Target, a bacterial phasin domain-containing protein: MSGIDIDAIAGAMLAASKASLQQSWPKVKEYMSAEARKIALTFAQIETLKQQNKISETEAHVLFEMQKNASRAVLLAVKGMGMIAVEQAINAALGAVSEIVNGALGFALI

Starting antibody Fv, with VH and VL each numbered sequentially: VH: QVQLQESGPGLVKPSETLSVTCTVSGGSKSKNVIIWGWIRQPPGKGLEWIGSIFSSGNAYYNPSLKSRVTISVDTSKNQFSLKLSSVTAADTAVYYCARGPITVLSWGSGGYWHGFYHWGQGTLVTVSS VL: DIQMTQSPSTLSASVGDSVTITCRASQSIDDDLAWYQQKPGKAPKLLIYKASNLYSGVPSRFSGSGSGTEFTLTISSLQPDDFATYYCQQNDFLLYTFGQGTKLEIK

Co-folded model of the target and the binder:
Amino acid sequence: MSGIDIDAIAGAMLAASKASLQQSWPKVKEYMSAEARKIALTFAQIETLKQQNKISETEAHVLFEMQKNASRAVLLAVKGMGMIAVEQAINAALGAVSEIVNGALGFALI
Amino acid sequence: QVQLQESGPGLVKPSETLSVTCTVSGGSKSKNVIIWGWIRQPPGKGLEWIGSIFSSGNAYYNPSLKSRVTISVDTSKNQFSLKLSSVTAADTAVYYCARGPITVLSWGSGGYWHGFYHWGQGTLVTVSS
Amino acid sequence: DIQMTQSPSTLSASVGDSVTITCRASQSIDDDLAWYQQKPGKAPKLLIYKASNLYSGVPSRFSGSGSGTEFTLTISSLQPDDFATYYCQQNDFLLYTFGQGTKLEIK
Repeated sequence: MSGIDIDAIAGAMLAASKASLQQSWPKVKEYMSAEARKIALTFAQIETLKQQNKISETEAHVLFEMQKNASRAVLLAVKGMGMIAVEQAINAALGAVSEIVNGALGFALI
Repeated sequence: QVQLQESGPGLVKPSETLSVTCTVSGGSKSKNVIIWGWIRQPPGKGLEWIGSIFSSGNAYYNPSLKSRVTISVDTSKNQFSLKLSSVTAADTAVYYCARGPITVLSWGSGGYWHGFYHWGQGTLVTVSS
Repeated sequence: DIQMTQSPSTLSASVGDSVTITCRASQSIDDDLAWYQQKPGKAPKLLIYKASNLYSGVPSRFSGSGSGTEFTLTISSLQPDDFATYYCQQNDFLLYTFGQGTKLEIK
């Protein structure tokens, strides 16, 4: 079996975003957990479609950006969360997994 | 089977930069996200974490050392490096590299796991004039 | 920074005894705690992860418990091979802290 490990990707994203959010983490942790899972599942979906020759690199970027934007909106809706903290947390999460995700896909999605 | 091997200078003069390299052999590429760590142990004393880095380059440092430490990874050479500047005798220690995966153990609770389960044998670096 | 305090610093016991080593965190770390064993001249070995989970190949006489700020490592029916120094380690927020260690000596 060769594929994206959703639990490993989500775990790394959670760890990195928690480190970025620090004092803000307790108020967002359940939301971040759900969003990390959604982002990891999106990577797995893109991988499946790529293996089936059903998605281009451009289309994969669109799917990823749609999920990233949706997750940003969810986190911004949490009381006391600001744009800078949310962007930093998302960037930390994506940075932690970029090499593994891009390597699994064979192109630079992140 | 994964093997970690530290390579260091043995002796460093005060005020200079200590440099240690960890080379991975025998391993295959993992589907897991791997966290690499540098840990040191002064002779006869306990373990001190220096810093960690994801293979993607995100680094985290012990706040007490942060101003003097740089950690880097070169995945093309299977190498993980430590530089510690402005050393003193207090930096004399055995330097270990270690690694382990990170994963979610339980969905819905925000639970994740990480631990260092592969360690090198360690290399002694002495800071002496 | 999260401080980790182990007790006792040194523990003497006989083969066949059961011993408990305690680790206290300066603030809650949920269950983000690991236990390591280190013998003289050797690298540490992982024993317990996530407070209570036995790492592969670790004898079942080792057990871990606790959450929040108080954690214990219990070694039932001590064997001569259990002579070592034991460290707890937290990894909350990817900022790792080791306890100062507990040296387990055989009487």

All structures and effects on binding were computed, not measured.

The first mutant combined VH F54L+Y112K with VL F93I. VH Phe54 had packed on target Ala96, VH Tyr112 on target Leu14, Ala15 and Lys18, and VL Phe93 on target Lys18, Gln22 and Trp25. Predicted affinity decreased sharply, and no reliable pose emerged. Removing three aromatic rings probably weakened packing, although their contributions could not be separated.

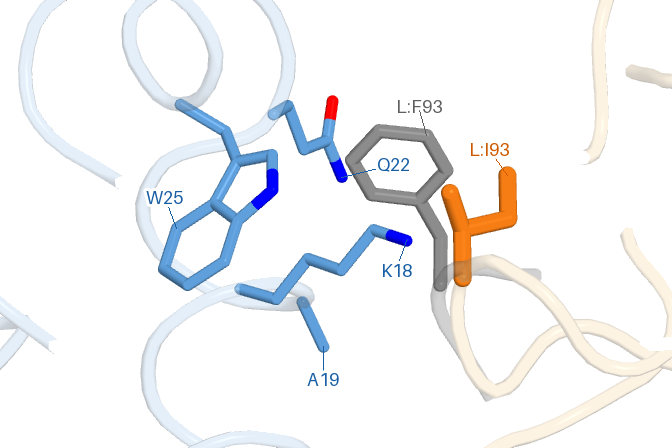
VL F93I overlaid on the earlier pose near target Lys18, Gln22 and Trp25, with the old side chain gray, the new orange and target residues blue. Here and below, any dashes link polar atoms that lie close in one sampled model; only those that persist from model to model count as bonds in the text.

VH S30G removed a CDR-H1 side chain that only grazed target Ile100. Computed binding went down, and the pose became uncertain. So marginal a contact hardly explained this; glycine may have loosened the loop.

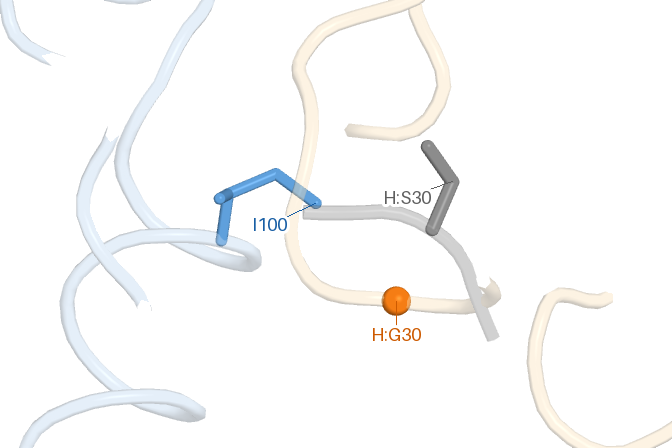
VH S30G beside target Ile100.

VH F54D+I102T with VL F93P altered both phenylalanines again, along with CDR-H3 Ile102, which lay against target Gly11 and Ala12. The mutant ranked far lower and could not be placed reliably. Polar groups on nonpolar helical surfaces, or proline constraining CDR-L3, may have been responsible.

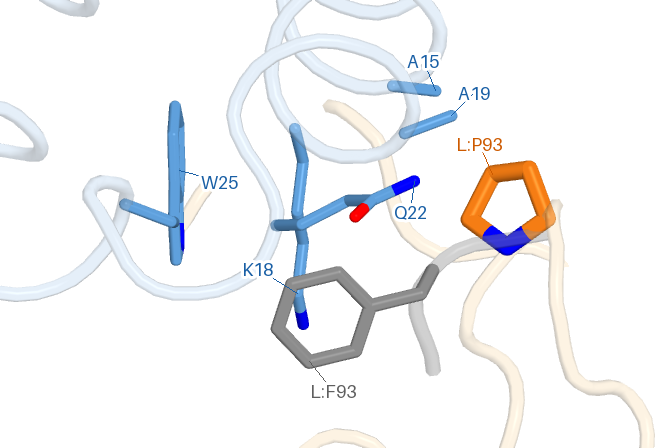
VL F93P near target Lys18, Gln22 and Trp25.

VH Y60E replaced a CDR-H2 ring resting on target Ala19. It was predicted to impair binding severely, leaving no dependable model of the complex. A carboxylate was presumably a poor partner for the alanine methyl group.

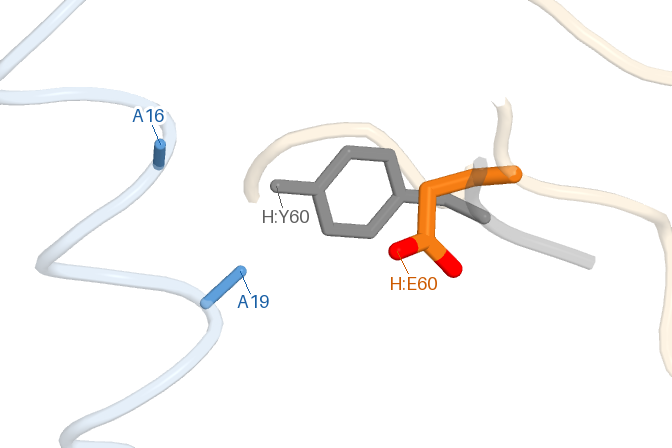
VH Y60E near target Ala16 and Ala19.

VH V33I added one carbon to a CDR-H1 residue packed on target Ala12. Predicted affinity decreased steeply, with no settled pose. The site may have been too tight for even this extension.

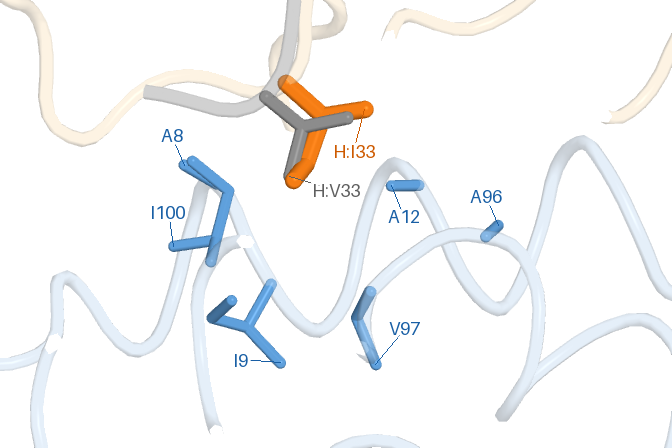
VH V33I among target Ala8, Ile9, Ala12 and Ala96.

In VH S30N+S56D+G110L, the original Ser56 hydrogen-bonded to the backbone of target Gly95, while Ser30 brushed target Ile100 and Gly110 brushed target Leu14 and Ser33. Computed binding went down greatly, and placement was unreliable. Among several possible causes, aspartate lacked serine's donor hydroxyl and would have brought negative charge near target Glu99.

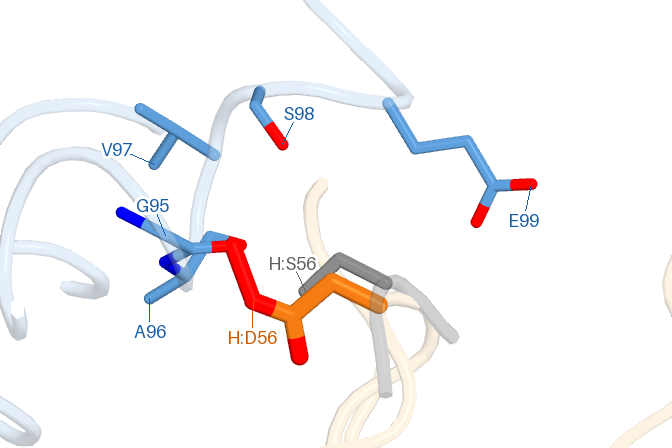
VH S56D near target Gly95 and Glu99.

VH S56G with VL D92T+F93H changed the same hydrogen-bonding serine, VL Asp92, which formed a salt bridge with target Lys18, and the neighboring Phe93 ring. This mutant ranked lower. VH Gly56 and VL Thr92 barely reached the target. VL His93 hydrogen-bonded to the target Lys18 backbone and packed on Lys18 and Gln22, but no longer on Trp25. The new bond apparently did not offset the combined losses.

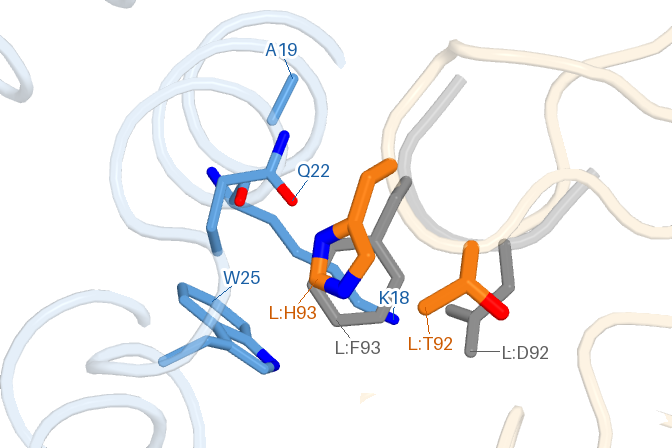
VL D92T+F93H near target Lys18, Gln22 and Trp25.

VH I102L with VL D32A+D92N reshaped the side chain over target Gly11 and Ala12 and removed both salt bridges to target Lys18. Predicted affinity decreased, and no trustworthy pose was obtained. Leaving the lysine without an acidic partner was one plausible cause, and altered CDR-H3 packing another.

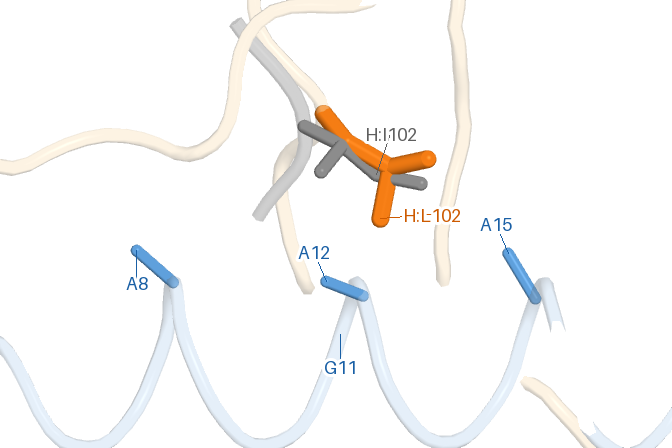
VH I102L near target Gly11, Ala12 and Ala15.

VL D92Y replaced just one of the aspartates paired with target Lys18. It was predicted to improve binding and became the current lead. Tyr92 packed on the lysine and hydrogen-bonded to it through its own backbone, although VL Phe93 lost contact with target Trp25. With VL Asp32 still supplying a countercharge, a ring against the lysine's aliphatic stem may have been worth more than a second acid.

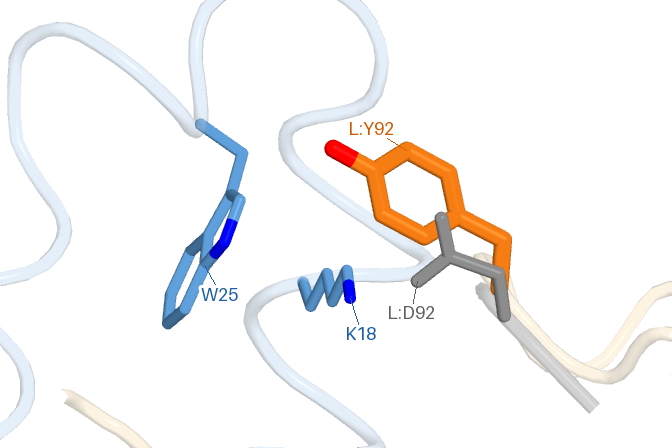
VL D92Y near target Lys18 and Trp25.

VH N58Q lengthened a CDR-H2 amide that hydrogen-bonded to the backbone of target Ala92 and packed on Gly95. Computed binding went up, and the mutation was carried forward. Gln58 kept both contacts and also packed on target Ala92. The extra methylene probably fitted the helix better, even though VH Tyr60 lost its packing on target Ala19 and VH Tyr112 on target Lys18.

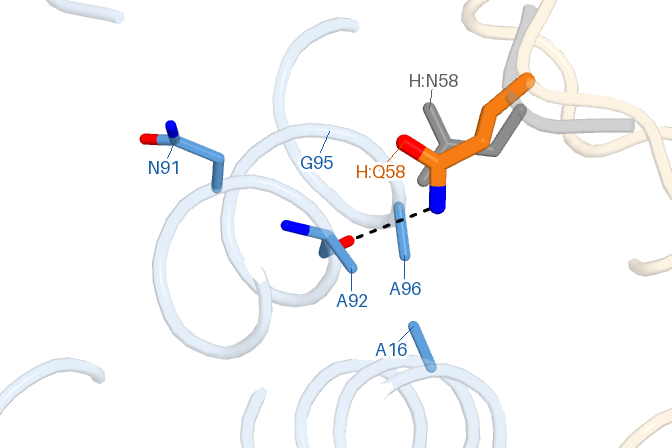
VH N58Q near target Ala92 and Gly95.

VH S56D+I102L with VL L94Y revisited the contacts at target Gly95, Gly11 and Ala12, and enlarged a CDR-L3 leucine lying on target Ala15 and Ala19. The mutant ranked far below the current lead and had no credible pose. Tyrosine may have crowded the alanines, but both VH mutations had also appeared in earlier, lower-ranked combinations.

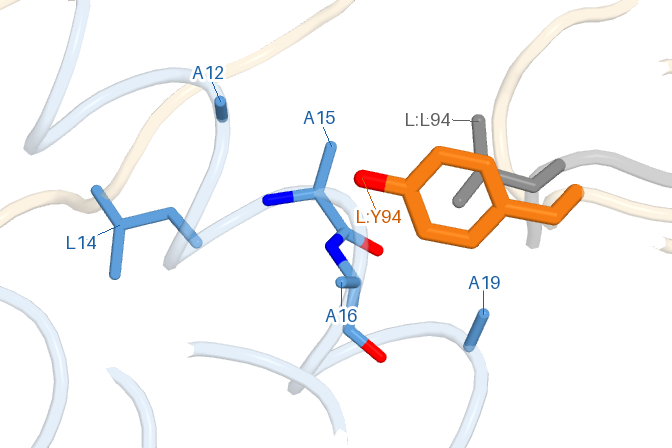
VL L94Y overlaid on the earlier pose near target Ala15 and Ala19.

VH K31R+V104L+G110A came next. In the current lead, Lys31 hydrogen-bonded to the backbone of target Ser2 and packed on Gly3 and Asp5, Val104 packed on target Asp7, and Gly110 had no stable contact. Predicted affinity increased, and all three mutations were retained. Arg31 kept the packing without the hydrogen bond, and Ala110 skimmed target Leu14, Trp25 and Ser33. Leu104 packed on target Asp7 and Gly11 and made a main-chain hydrogen bond with Asp7. Elsewhere in VH, Val33 gained packing on target Ala8, Thr103 bonded to the Ala8 backbone, and Ser55 bonded to target Glu99. The antibody may have seated more snugly, though no single mutation could be credited.

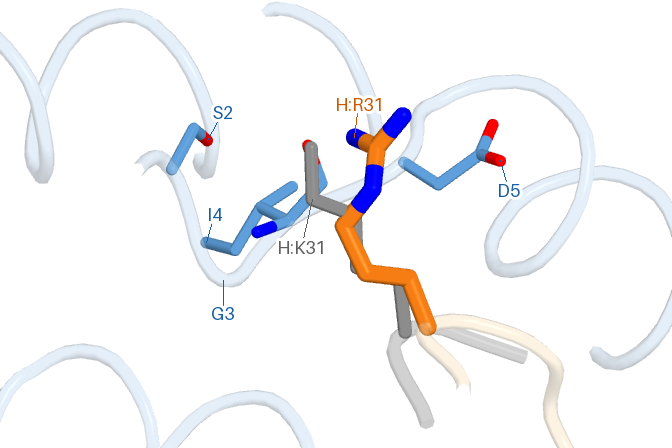
VH K31R near target Ser2, Gly3 and Asp5.

VH N32G+S106D+Y117D involved little direct contact: Asn32 by then only grazed target Ala8 and Ile100, and the two CDR-H3 residues had no lasting partners. This mutant ranked higher and became the current lead. The mutated positions gained no contacts, but VH Trp107 formed a hydrogen bond to target Asp7. Any benefit was probably indirect, perhaps through loop conformation.

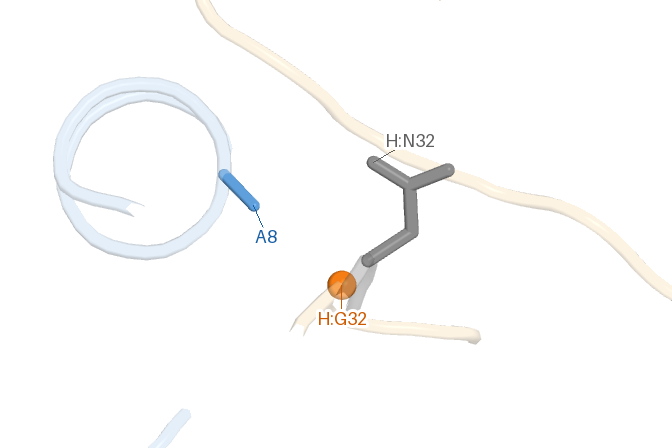
VH N32G beside target Ala8.

VL D31S removed a CDR-L1 charge with no persistent target contact. Computed binding was essentially unchanged, and the mutation was not kept. Serine likewise made no steady contact, suggesting that the position lay outside the interface.

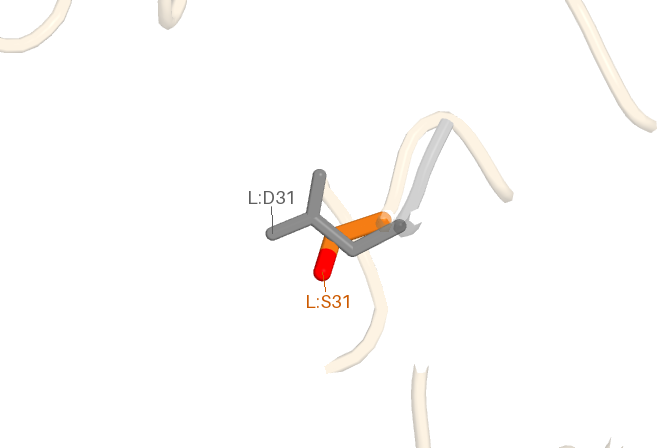
VL D31S, with no target residue close enough to be drawn.

VH T103F replaced a CDR-H3 residue hydrogen-bonded to the backbone of target Asp7 and Ala8. Predicted affinity stayed about level, so the current lead was retained. Phe103 packed on target Ala8 instead, and VH Ala110 gained packing on target Trp25 and Lys29. However, VH Arg31 lost contact with target Ser2, and VH Trp107 lost its packing on target Ile6 and its bond to Asp7. Gains and losses apparently cancelled.

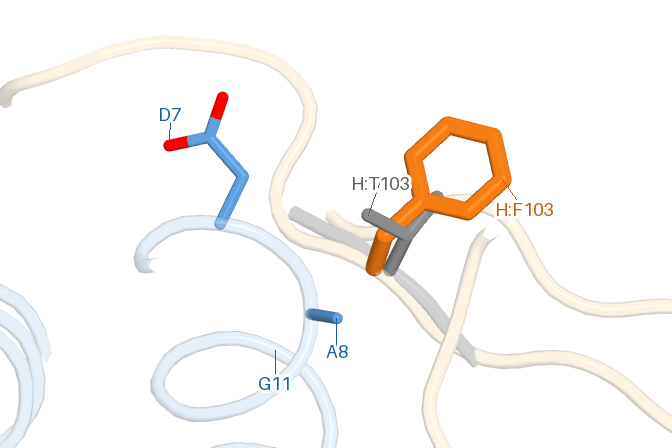
VH T103F near target Asp7, Ala8 and Gly11.

The best design carried VH K31R+N32G+N58Q+V104L+S106D+G110A+Y117D and VL D92Y. It ranked far above the starting Fv in predicted binding, with a confidently modelled interface.

Final sequence: VH: QVQLQESGPGLVKPSETLSVTCTVSGGSKSRGVIIWGWIRQPPGKGLEWIGSIFSSGQAYYNPSLKSRVTISVDTSKNQFSLKLSSVTAADTAVYYCARGPITLLDWGSAGYWHGFDHWGQGTLVTVSS VL: DIQMTQSPSTLSASVGDSVTITCRASQSIDDDLAWYQQKPGKAPKLLIYKASNLYSGVPSRFSGSGSGTEFTLTISSLQPDDFATYYCQQNYFLLYTFGQGTKLEIK

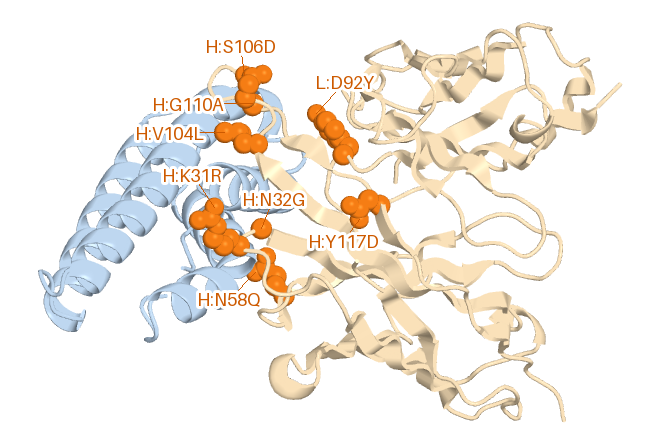
The final complex, with the target pale blue, the Fv pale orange and side chains differing from the start as orange spheres.

Overall, the predictions favored closely fitted nonpolar side chains over the target's alanine- and glycine-rich helix from Ala8 to Ala19, supplied by VH Val33, Ile102, Leu104 and Tyr112 and VL Leu94. Beside them, VH Trp107 covered target Ile6, Arg37 and Leu41 and hydrogen-bonded to Asp7. Target Lys18 was best served by one acid, VL Asp32, with aromatic packing from VL Tyr92 and Phe93. Along target Ala92 to Glu99, the preferred arrangement was neutral hydrogen-bond donors at VH Ser55, Ser56 and Gln58, with VH Phe54 on target Ala96.

The predictions argued against isoleucine at VH 33, glutamate at VH 60 and glycine at VH 30. With less certainty, because these changes were tested only in combinations, they also disfavored acids at VH 54 or 56, replacing VH Ile102 or VL Phe93, and removing both acids that faced target Lys18.